# Fitting an antibody to a surface of rings and charges

How can an antibody cover hydrophobic side chains without stranding the polar groups beside them? That was the problem posed by this site on a bacterial Ig-like domain-containing protein. Its strands carried aromatic and aliphatic residues, while its loops carried charges that need either water or a partner.

The target sequence was: MASCKVYVNVMAEFTKDGRLLPRSFIWKDGQVYEIQRVTDVRRAASLKAGGVGIRYTCIVNGRESHLFYEDNNMWFVEER

The starting antibody Fv was: VH: EVTLKESGPALVKPTQTLTLTCTFSGFSPDAKFSRSGWIRQPPGKALEWLANIFFDDSKYYNPSLKNRLTISKDTSKNQVVLTMTNMDPVDTATYYCARSSYGDSLVWGQGTMVTVSS VL: DIQMTQSPSSLSASVGDRVTITCLASEDIKIVLAWYQQKPGKAPKLLIYAASSLQSGVPSRFSGSGSGTDYTLTISSLQPEDFATYYCQQLYNKHNTFGGGTKVEIK

Every structure was predicted, and every effect reflects a model's scoring of the interface, with nothing measured. H: and L: mark the antibody's heavy and light chains, and target residues have no prefix. Numbering is sequential along each chain.

In the starting model, much of the contact fell between F25 and Y33. The third heavy-chain loop, CDR-H3, placed H:Y102 against F25, W27, Y33 and V77, while the light chain lay along I26, W27, K28, G30 and V32. Each substitution was made on the best design so far and compared with it.

## 1. H:D56→N

H:D56, in CDR-H2, had no consistent partner on the target. Replacing it with asparagine removed a charge while roughly preserving its shape, and the design scored about level with the start. The asparagine found no lasting partner either, which probably explained the indifference. The substitution was not kept.

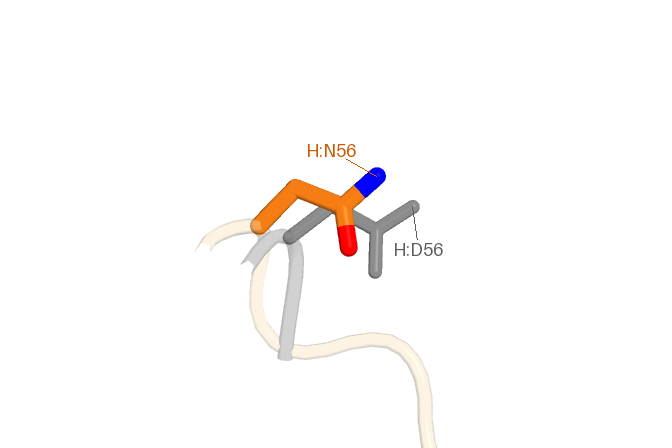
H:D56→N is shown with the old side chain gray and the new one orange; target residues, blue in close-ups, are too distant to appear here. Dashes in these pictures mark polar contacts in a single prediction; some don't hold up in repeat predictions, and the text doesn't count them.

## 2. H:K32→E

In CDR-H1, H:K32 lay against R63 and hydrogen-bonded to the backbone of E64. Reversing its charge with glutamate left the score essentially unchanged, so lysine stayed. The glutamate still touched R63 and formed a salt bridge with it, but the bond to E64 was gone. One polar interaction may simply have paid for the other.

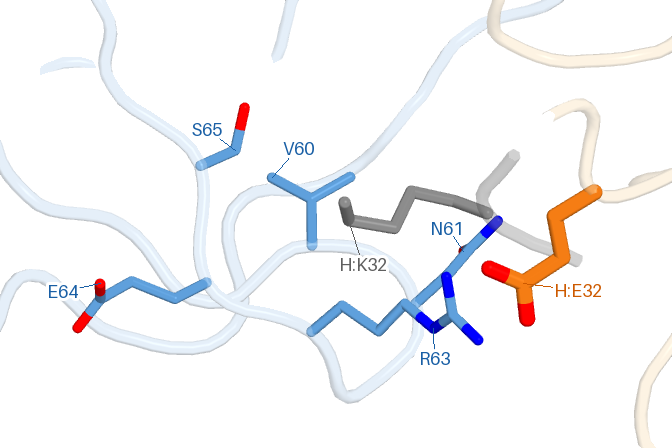
H:K32→E is shown with target residues V60, N61, R63, E64 and S65.

## 3. L:I31→V

L:I31, in CDR-L1, rested on I26, and valine shortened it by a single carbon. This design scored below the start and was dropped. The model could no longer place the antibody reliably, so the new contacts were unknown. Perhaps isoleucine's full length was needed to reach its hydrophobic partner.

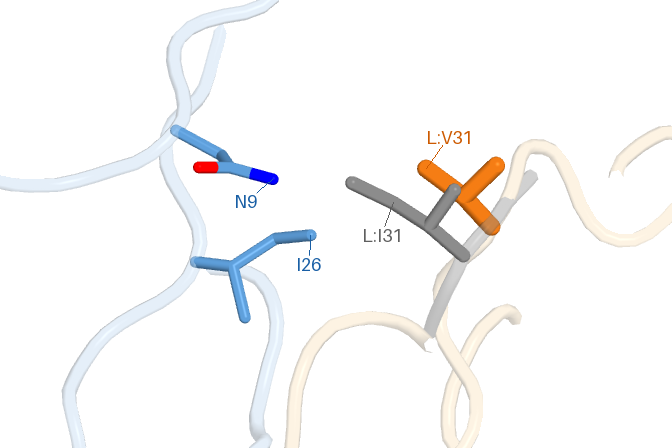
L:I31→V appears beside target residues N9 and I26.

## 4. H:L106→A

Alanine replaced H:L106, a CDR-H3 residue that lay against D29. The score fell below that of the starting design, and leucine was retained. No trustworthy arrangement of the complex emerged. Leucine cannot pair with an aspartate's charge, so its contribution was more plausibly shape, either filling space beside D29 or supporting its own loop.

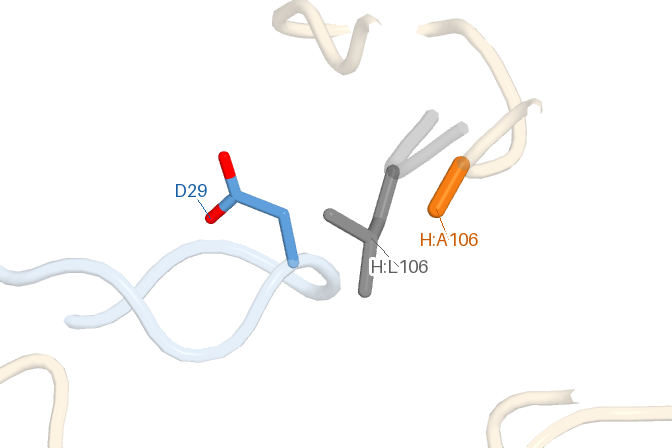
H:L106→A is drawn with target residue D29.

## 5. L:A50→V

L:A50, in CDR-L2, also touched I26. Valine added two methyl groups there, and the design scored below the start, so it was set aside. The antibody's position became uncertain. Extra hydrophobic surface helps only where it fits, and a branch so near the backbone may have crowded this contact.

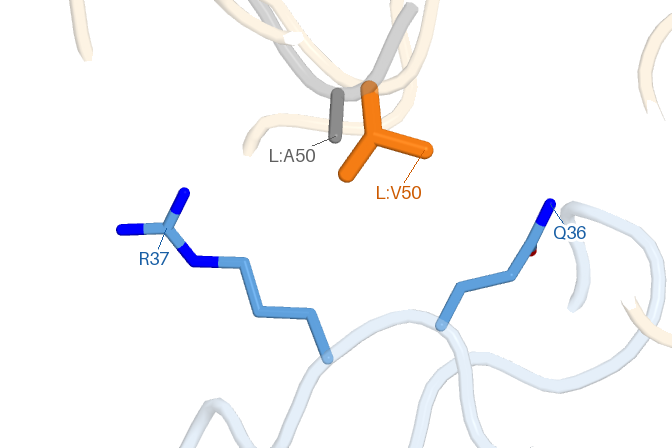
L:A50→V is shown with target residues Q36 and R37, the old binder laid onto the new pose.

## 6. H:G103→I

H:G103, in CDR-H3, only grazed W27 and E79. With isoleucine in its place, the design scored about the same as the start and was not carried forward.

The isoleucine merely brushed K28, yet the antibody moved. H:Y102 lost its contacts with F25 and Y33, while H:F33 reached F25 and H:R35 hydrogen-bonded to the backbone of D29. H:K32 also came near the like charge of R80. These gains and costs may have cancelled.

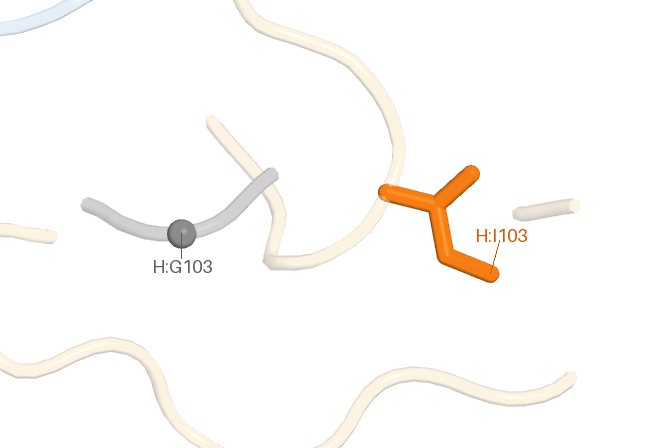
H:G103→I is shown with the old binder laid onto the new pose and no target residue near enough to draw.

## 7. L:L91→D

L:L91, in CDR-L3, lay over G30, where the lack of a side chain leaves the target's backbone accessible. Aspartate at this position scored below the original leucine and was discarded. The predicted complex was too uncertain to interpret, but a carboxylate would be expected to be costly to bury without a compensating partner.

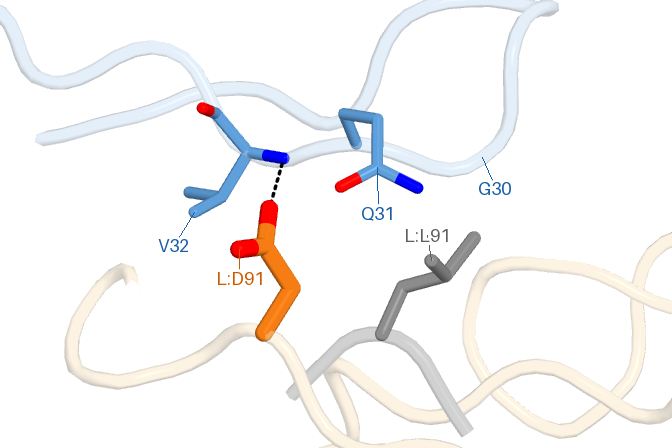
L:L91→D appears with target residues G30, Q31 and V32.

## 8. L:Y49→R

The framework residue L:Y49 leaned on W27 and K28. Exchanging it for arginine put the design below the start, and tyrosine stayed. The model gave no dependable placement. Loss of the aromatic ring was one plausible cause, and a positive charge near K28 may have added to it.

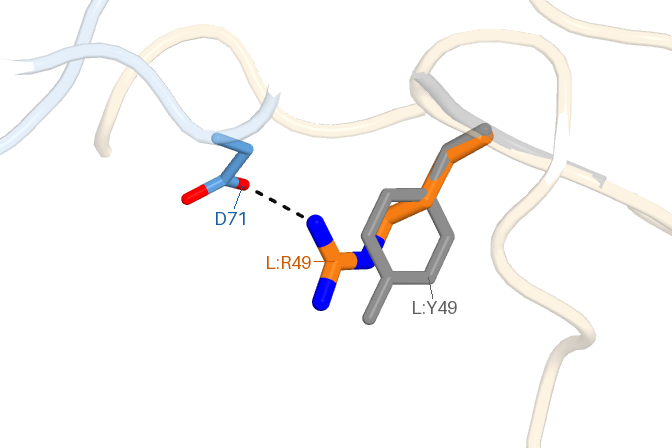
L:Y49→R is shown with target residue D71, the old binder superimposed on the new pose.

## 9. L:A50→L

Leucine, which branches farther from the backbone than valine, took the place of L:A50 next to I26. It scored below alanine and was not kept. Again the geometry of the complex was unresolved. With two differently shaped hydrophobic residues both losing ground, limited room was the simplest inference.

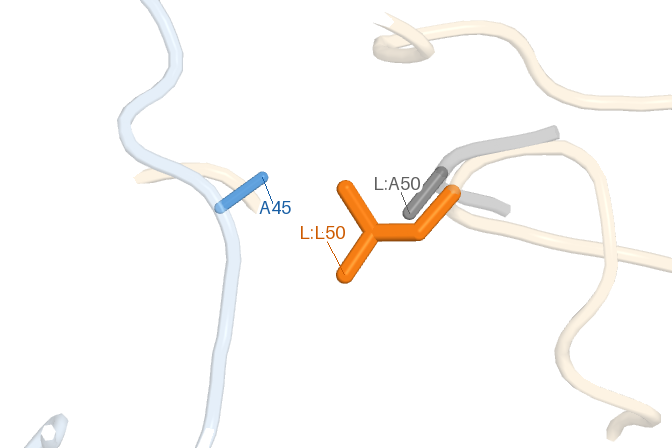
L:A50→L is drawn with target residue A45, the old binder laid onto the new pose.

## 10. L:Y49→E

Glutamate brought a negative charge to the position where L:Y49 met W27 and K28. The result scored below the start and was dropped. No reliable structure supported a salt bridge to K28. Since either charge lowered the score, the missing ring looked a better explanation than the sign of the charge.

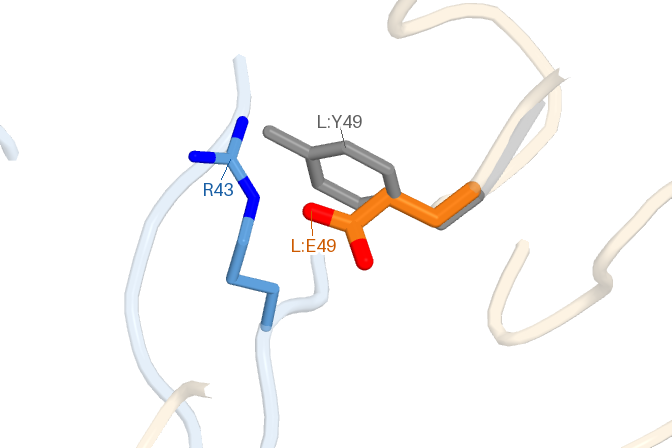
L:Y49→E appears with target residue R43, the old binder superimposed on the new pose.

## 11. L:Q55→W

L:Q55, in CDR-L2, made only glancing contact with K28. The design with tryptophan there scored below the start, so glutamine remained. The antibody's placement was doubtful, and the faint original contact did little to explain the loss. The large ring may have disturbed neighboring residues.

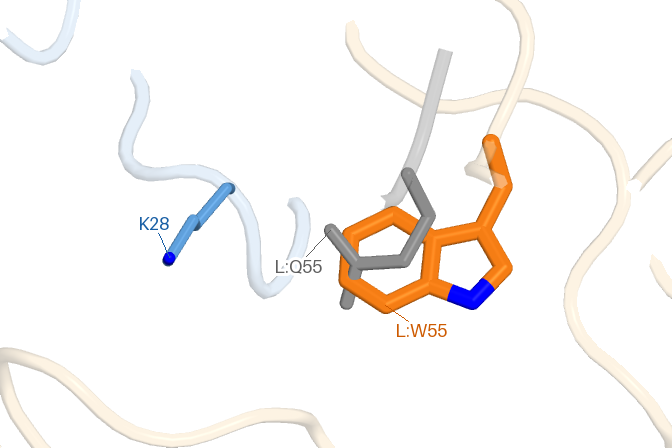
L:Q55→W is shown beside target residue K28.

## 12. L:L91→I

Changing L:L91 to isoleucine preserved the size and hydrophobicity of the side chain over G30 but moved its branch point. The score dropped below the start, and leucine was kept. As with aspartate, the model settled on no convincing complex. Together, the two substitutions suggested that leucine's particular shape mattered, beyond its being nonpolar.

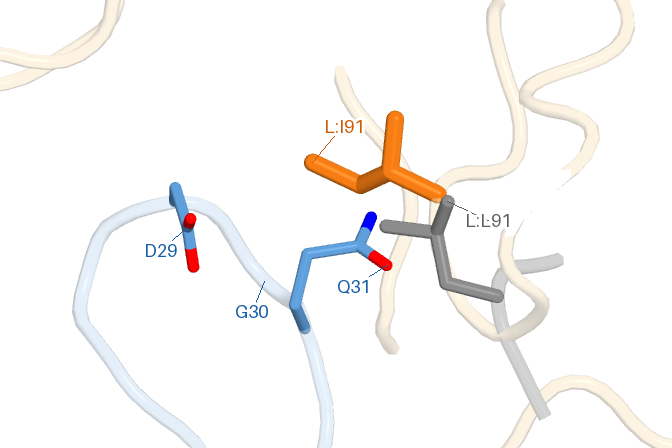
L:L91→I is drawn with target residues D29, G30 and Q31.

## 13. H:S105→G

H:S105, in CDR-H3, had no persistent contact with the target. Glycine removed its side chain, and this design scored far above the start, becoming the best design so far.

The glycine only skimmed K28 and D29, but the antibody shifted. H:F33 settled against F25 and W27, and H:R35 hydrogen-bonded to the backbone of D29, while H:Y102 left F25 and Y33. Glycine permits backbone angles that other residues resist, and may have let the loop accommodate a better fit. Design 6 had moved similarly, but without gaining the contact between H:F33 and W27, and with like charges brought together. Those differences might explain the contrasting outcomes.

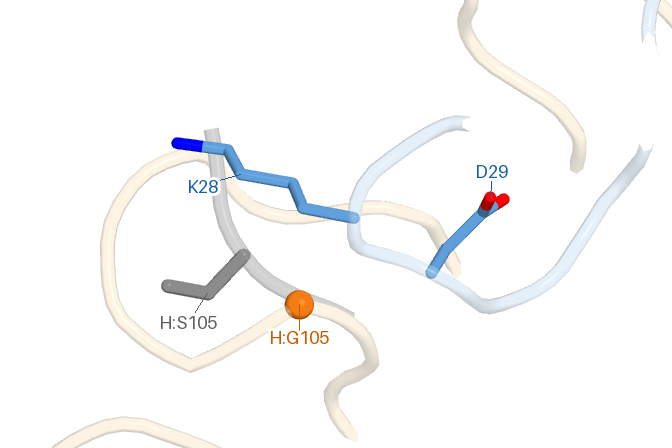
H:S105→G is shown with target residues K28 and D29, the old binder laid onto the new pose.

## 14. L:Y49→Q

In the shifted complex, L:Y49 lay against K28 and G30. Neutral glutamine in its place scored far below the best design so far and was discarded. Its contacts could not be assigned with confidence. Positive, negative and neutral replacements had now all lowered the score, strengthening the inference that tyrosine's broad, flat ring was what counted.

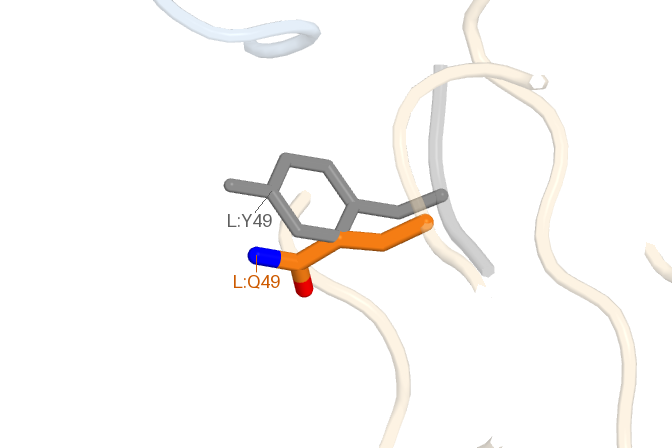
L:Y49→Q appears with the old binder superimposed on the new pose and no target residue within drawing range.

## 15. H:D56→N

By now H:D56 touched N61 and hydrogen-bonded to it, giving the asparagine substitution a different setting. It scored on a par with the best design so far and was not adopted.

Asparagine kept the contact but lost the hydrogen bond. Elsewhere, H:F33 reached S65, L:I31 reached N9 and L:Y49 reached W27, while H:F55 left Y33 and L:S53 lost its bond to N9. In neither setting did the aspartate's charge appear important.

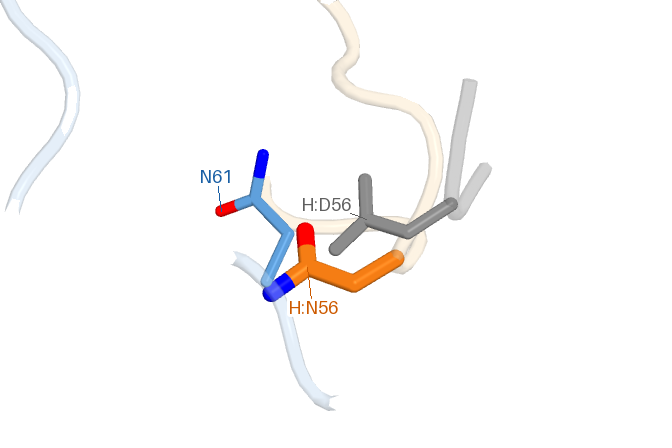
H:D56→N is drawn beside target residue N61.

## 16. L:V32→Y

L:V32, in CDR-L1, sat against the target's I26 and V32. Introducing the much larger tyrosine gave a score below the best design so far, and the substitution was dropped.

Tyrosine kept both contacts, reached M11 and hydrogen-bonded to S24. However, L:I31 came off I26, L:Y49 came off K28, and L:K94 lost its hydrogen bond to the backbone of target V32. The ring seemed to win its own contacts at its neighbors' expense.

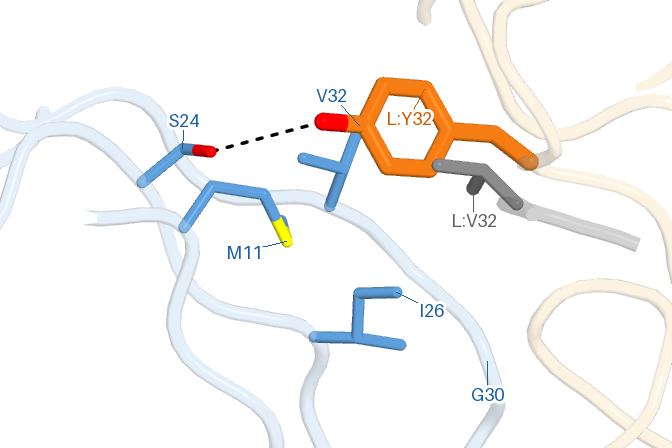
L:V32→Y is shown with target residues M11, S24, I26, G30 and V32.

## 17. L:V32→A

Alanine trimmed the same valine, which touched I26 and target V32, to a methyl group. This design scored above the best design so far and took its place.

The alanine scarcely reached either residue. Instead, the backbones of L:L91 and target V32 formed a hydrogen bond, and the backbone of L:N93 bonded to Q31. The bonds from L:S53 to N9 and from L:K94 to target V32 were lost. Less bulk probably let CDR-L3 approach the strand, a reading that also fitted the result with tyrosine.

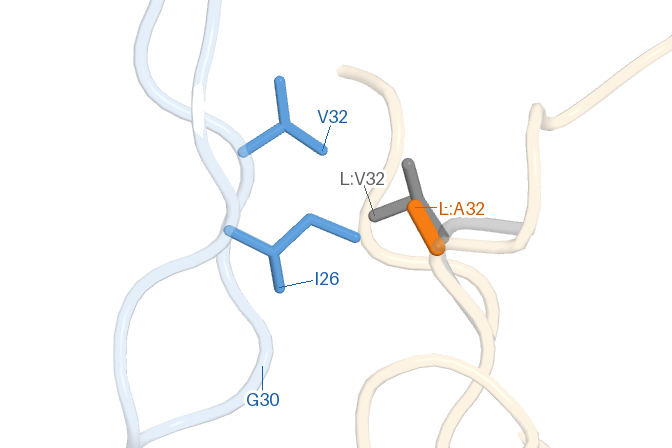
L:V32→A appears with target residues I26, G30 and V32.

## 18. H:Y102→L

Having left F25 and Y33, H:Y102 in CDR-H3 now rested on E79 and hydrogen-bonded through its backbone to K28. With leucine there, the score rose above the best design so far, and the substitution was kept.

Leucine preserved both interactions and added contact with W27. The backbone bond did not require tyrosine, and a compact aliphatic side chain may have fitted more easily against the tryptophan.

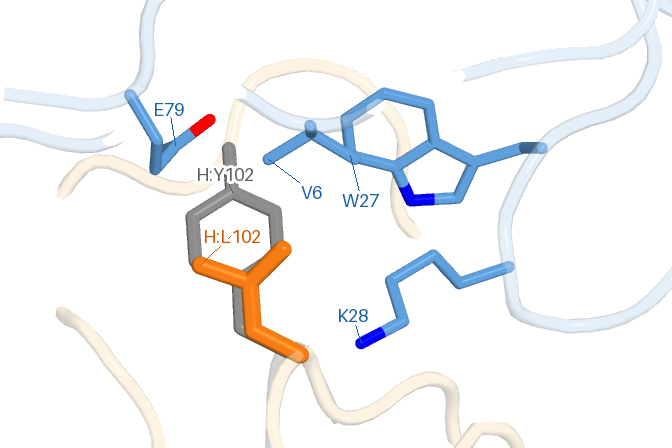
H:Y102→L is drawn with target residues V6, W27, K28 and E79.

## What the predictions favored

The best design overall was design 18, which carried H:S105→G, L:V32→A and H:Y102→L. It scored far above the start, although its predicted interface was only moderately confident.

Its sequence was: VH: EVTLKESGPALVKPTQTLTLTCTFSGFSPDAKFSRSGWIRQPPGKALEWLANIFFDDSKYYNPSLKNRLTISKDTSKNQVVLTMTNMDPVDTATYYCARSSLGDGLVWGQGTMVTVSS VL: DIQMTQSPSSLSASVGDRVTITCLASEDIKIALAWYQQKPGKAPKLLIYAASSLQSGVPSRFSGSGSGTDYTLTISSLQPEDFATYYCQQLYNKHNTFGGGTKVEIK

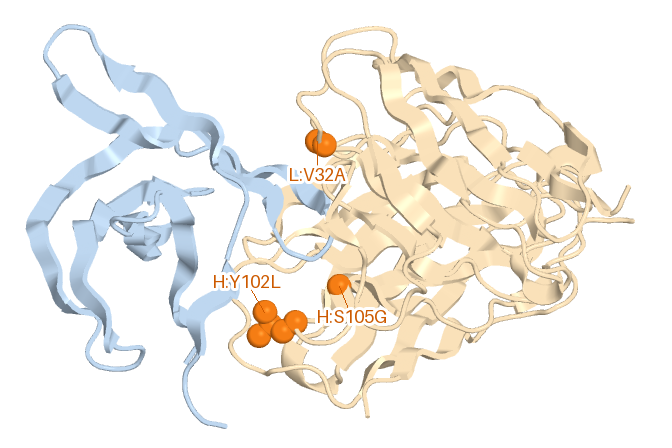
The whole final complex is shown with the target pale blue, the binder pale orange and the side chains that differ from the start as orange spheres.

The predictions favored hydrophobic cover for the target's aromatic patch. H:F33 lay against F25, W27, Y33, V60 and V77, with H:F54 and H:F55 on Y33 and H:L102 on W27. Nearby polar groups had partners: H:R35 formed a salt bridge with D29, H:S100 hydrogen-bonded to it, and Q31 bonded to H:R35 and CDR-L3. The phenylalanines, H:R35 and H:S100 were never substituted, so their importance was inferred from the structures alone.

Along the stretch from I26 to V32, the preference was for precise shapes: isoleucine at L:31, the tyrosine ring at L:49, and leucine at both L:91 and H:106. Small residues were favored at L:32 and L:50, where alanine scored best, and at H:105, where glycine appeared to let the antibody reseat itself. Changing the charge at H:32 or H:56 made little difference.

For stronger predicted binding, the things to avoid were added bulk at L:32, L:50 or L:55, charged or amide replacements for L:Y49, shortening L:I31 or H:L106, and a charge or an altered branch at L:91. This target appeared to want well-fitted hydrophobic side chains, with neighbors small enough to let the antibody's backbone come close and form hydrogen bonds.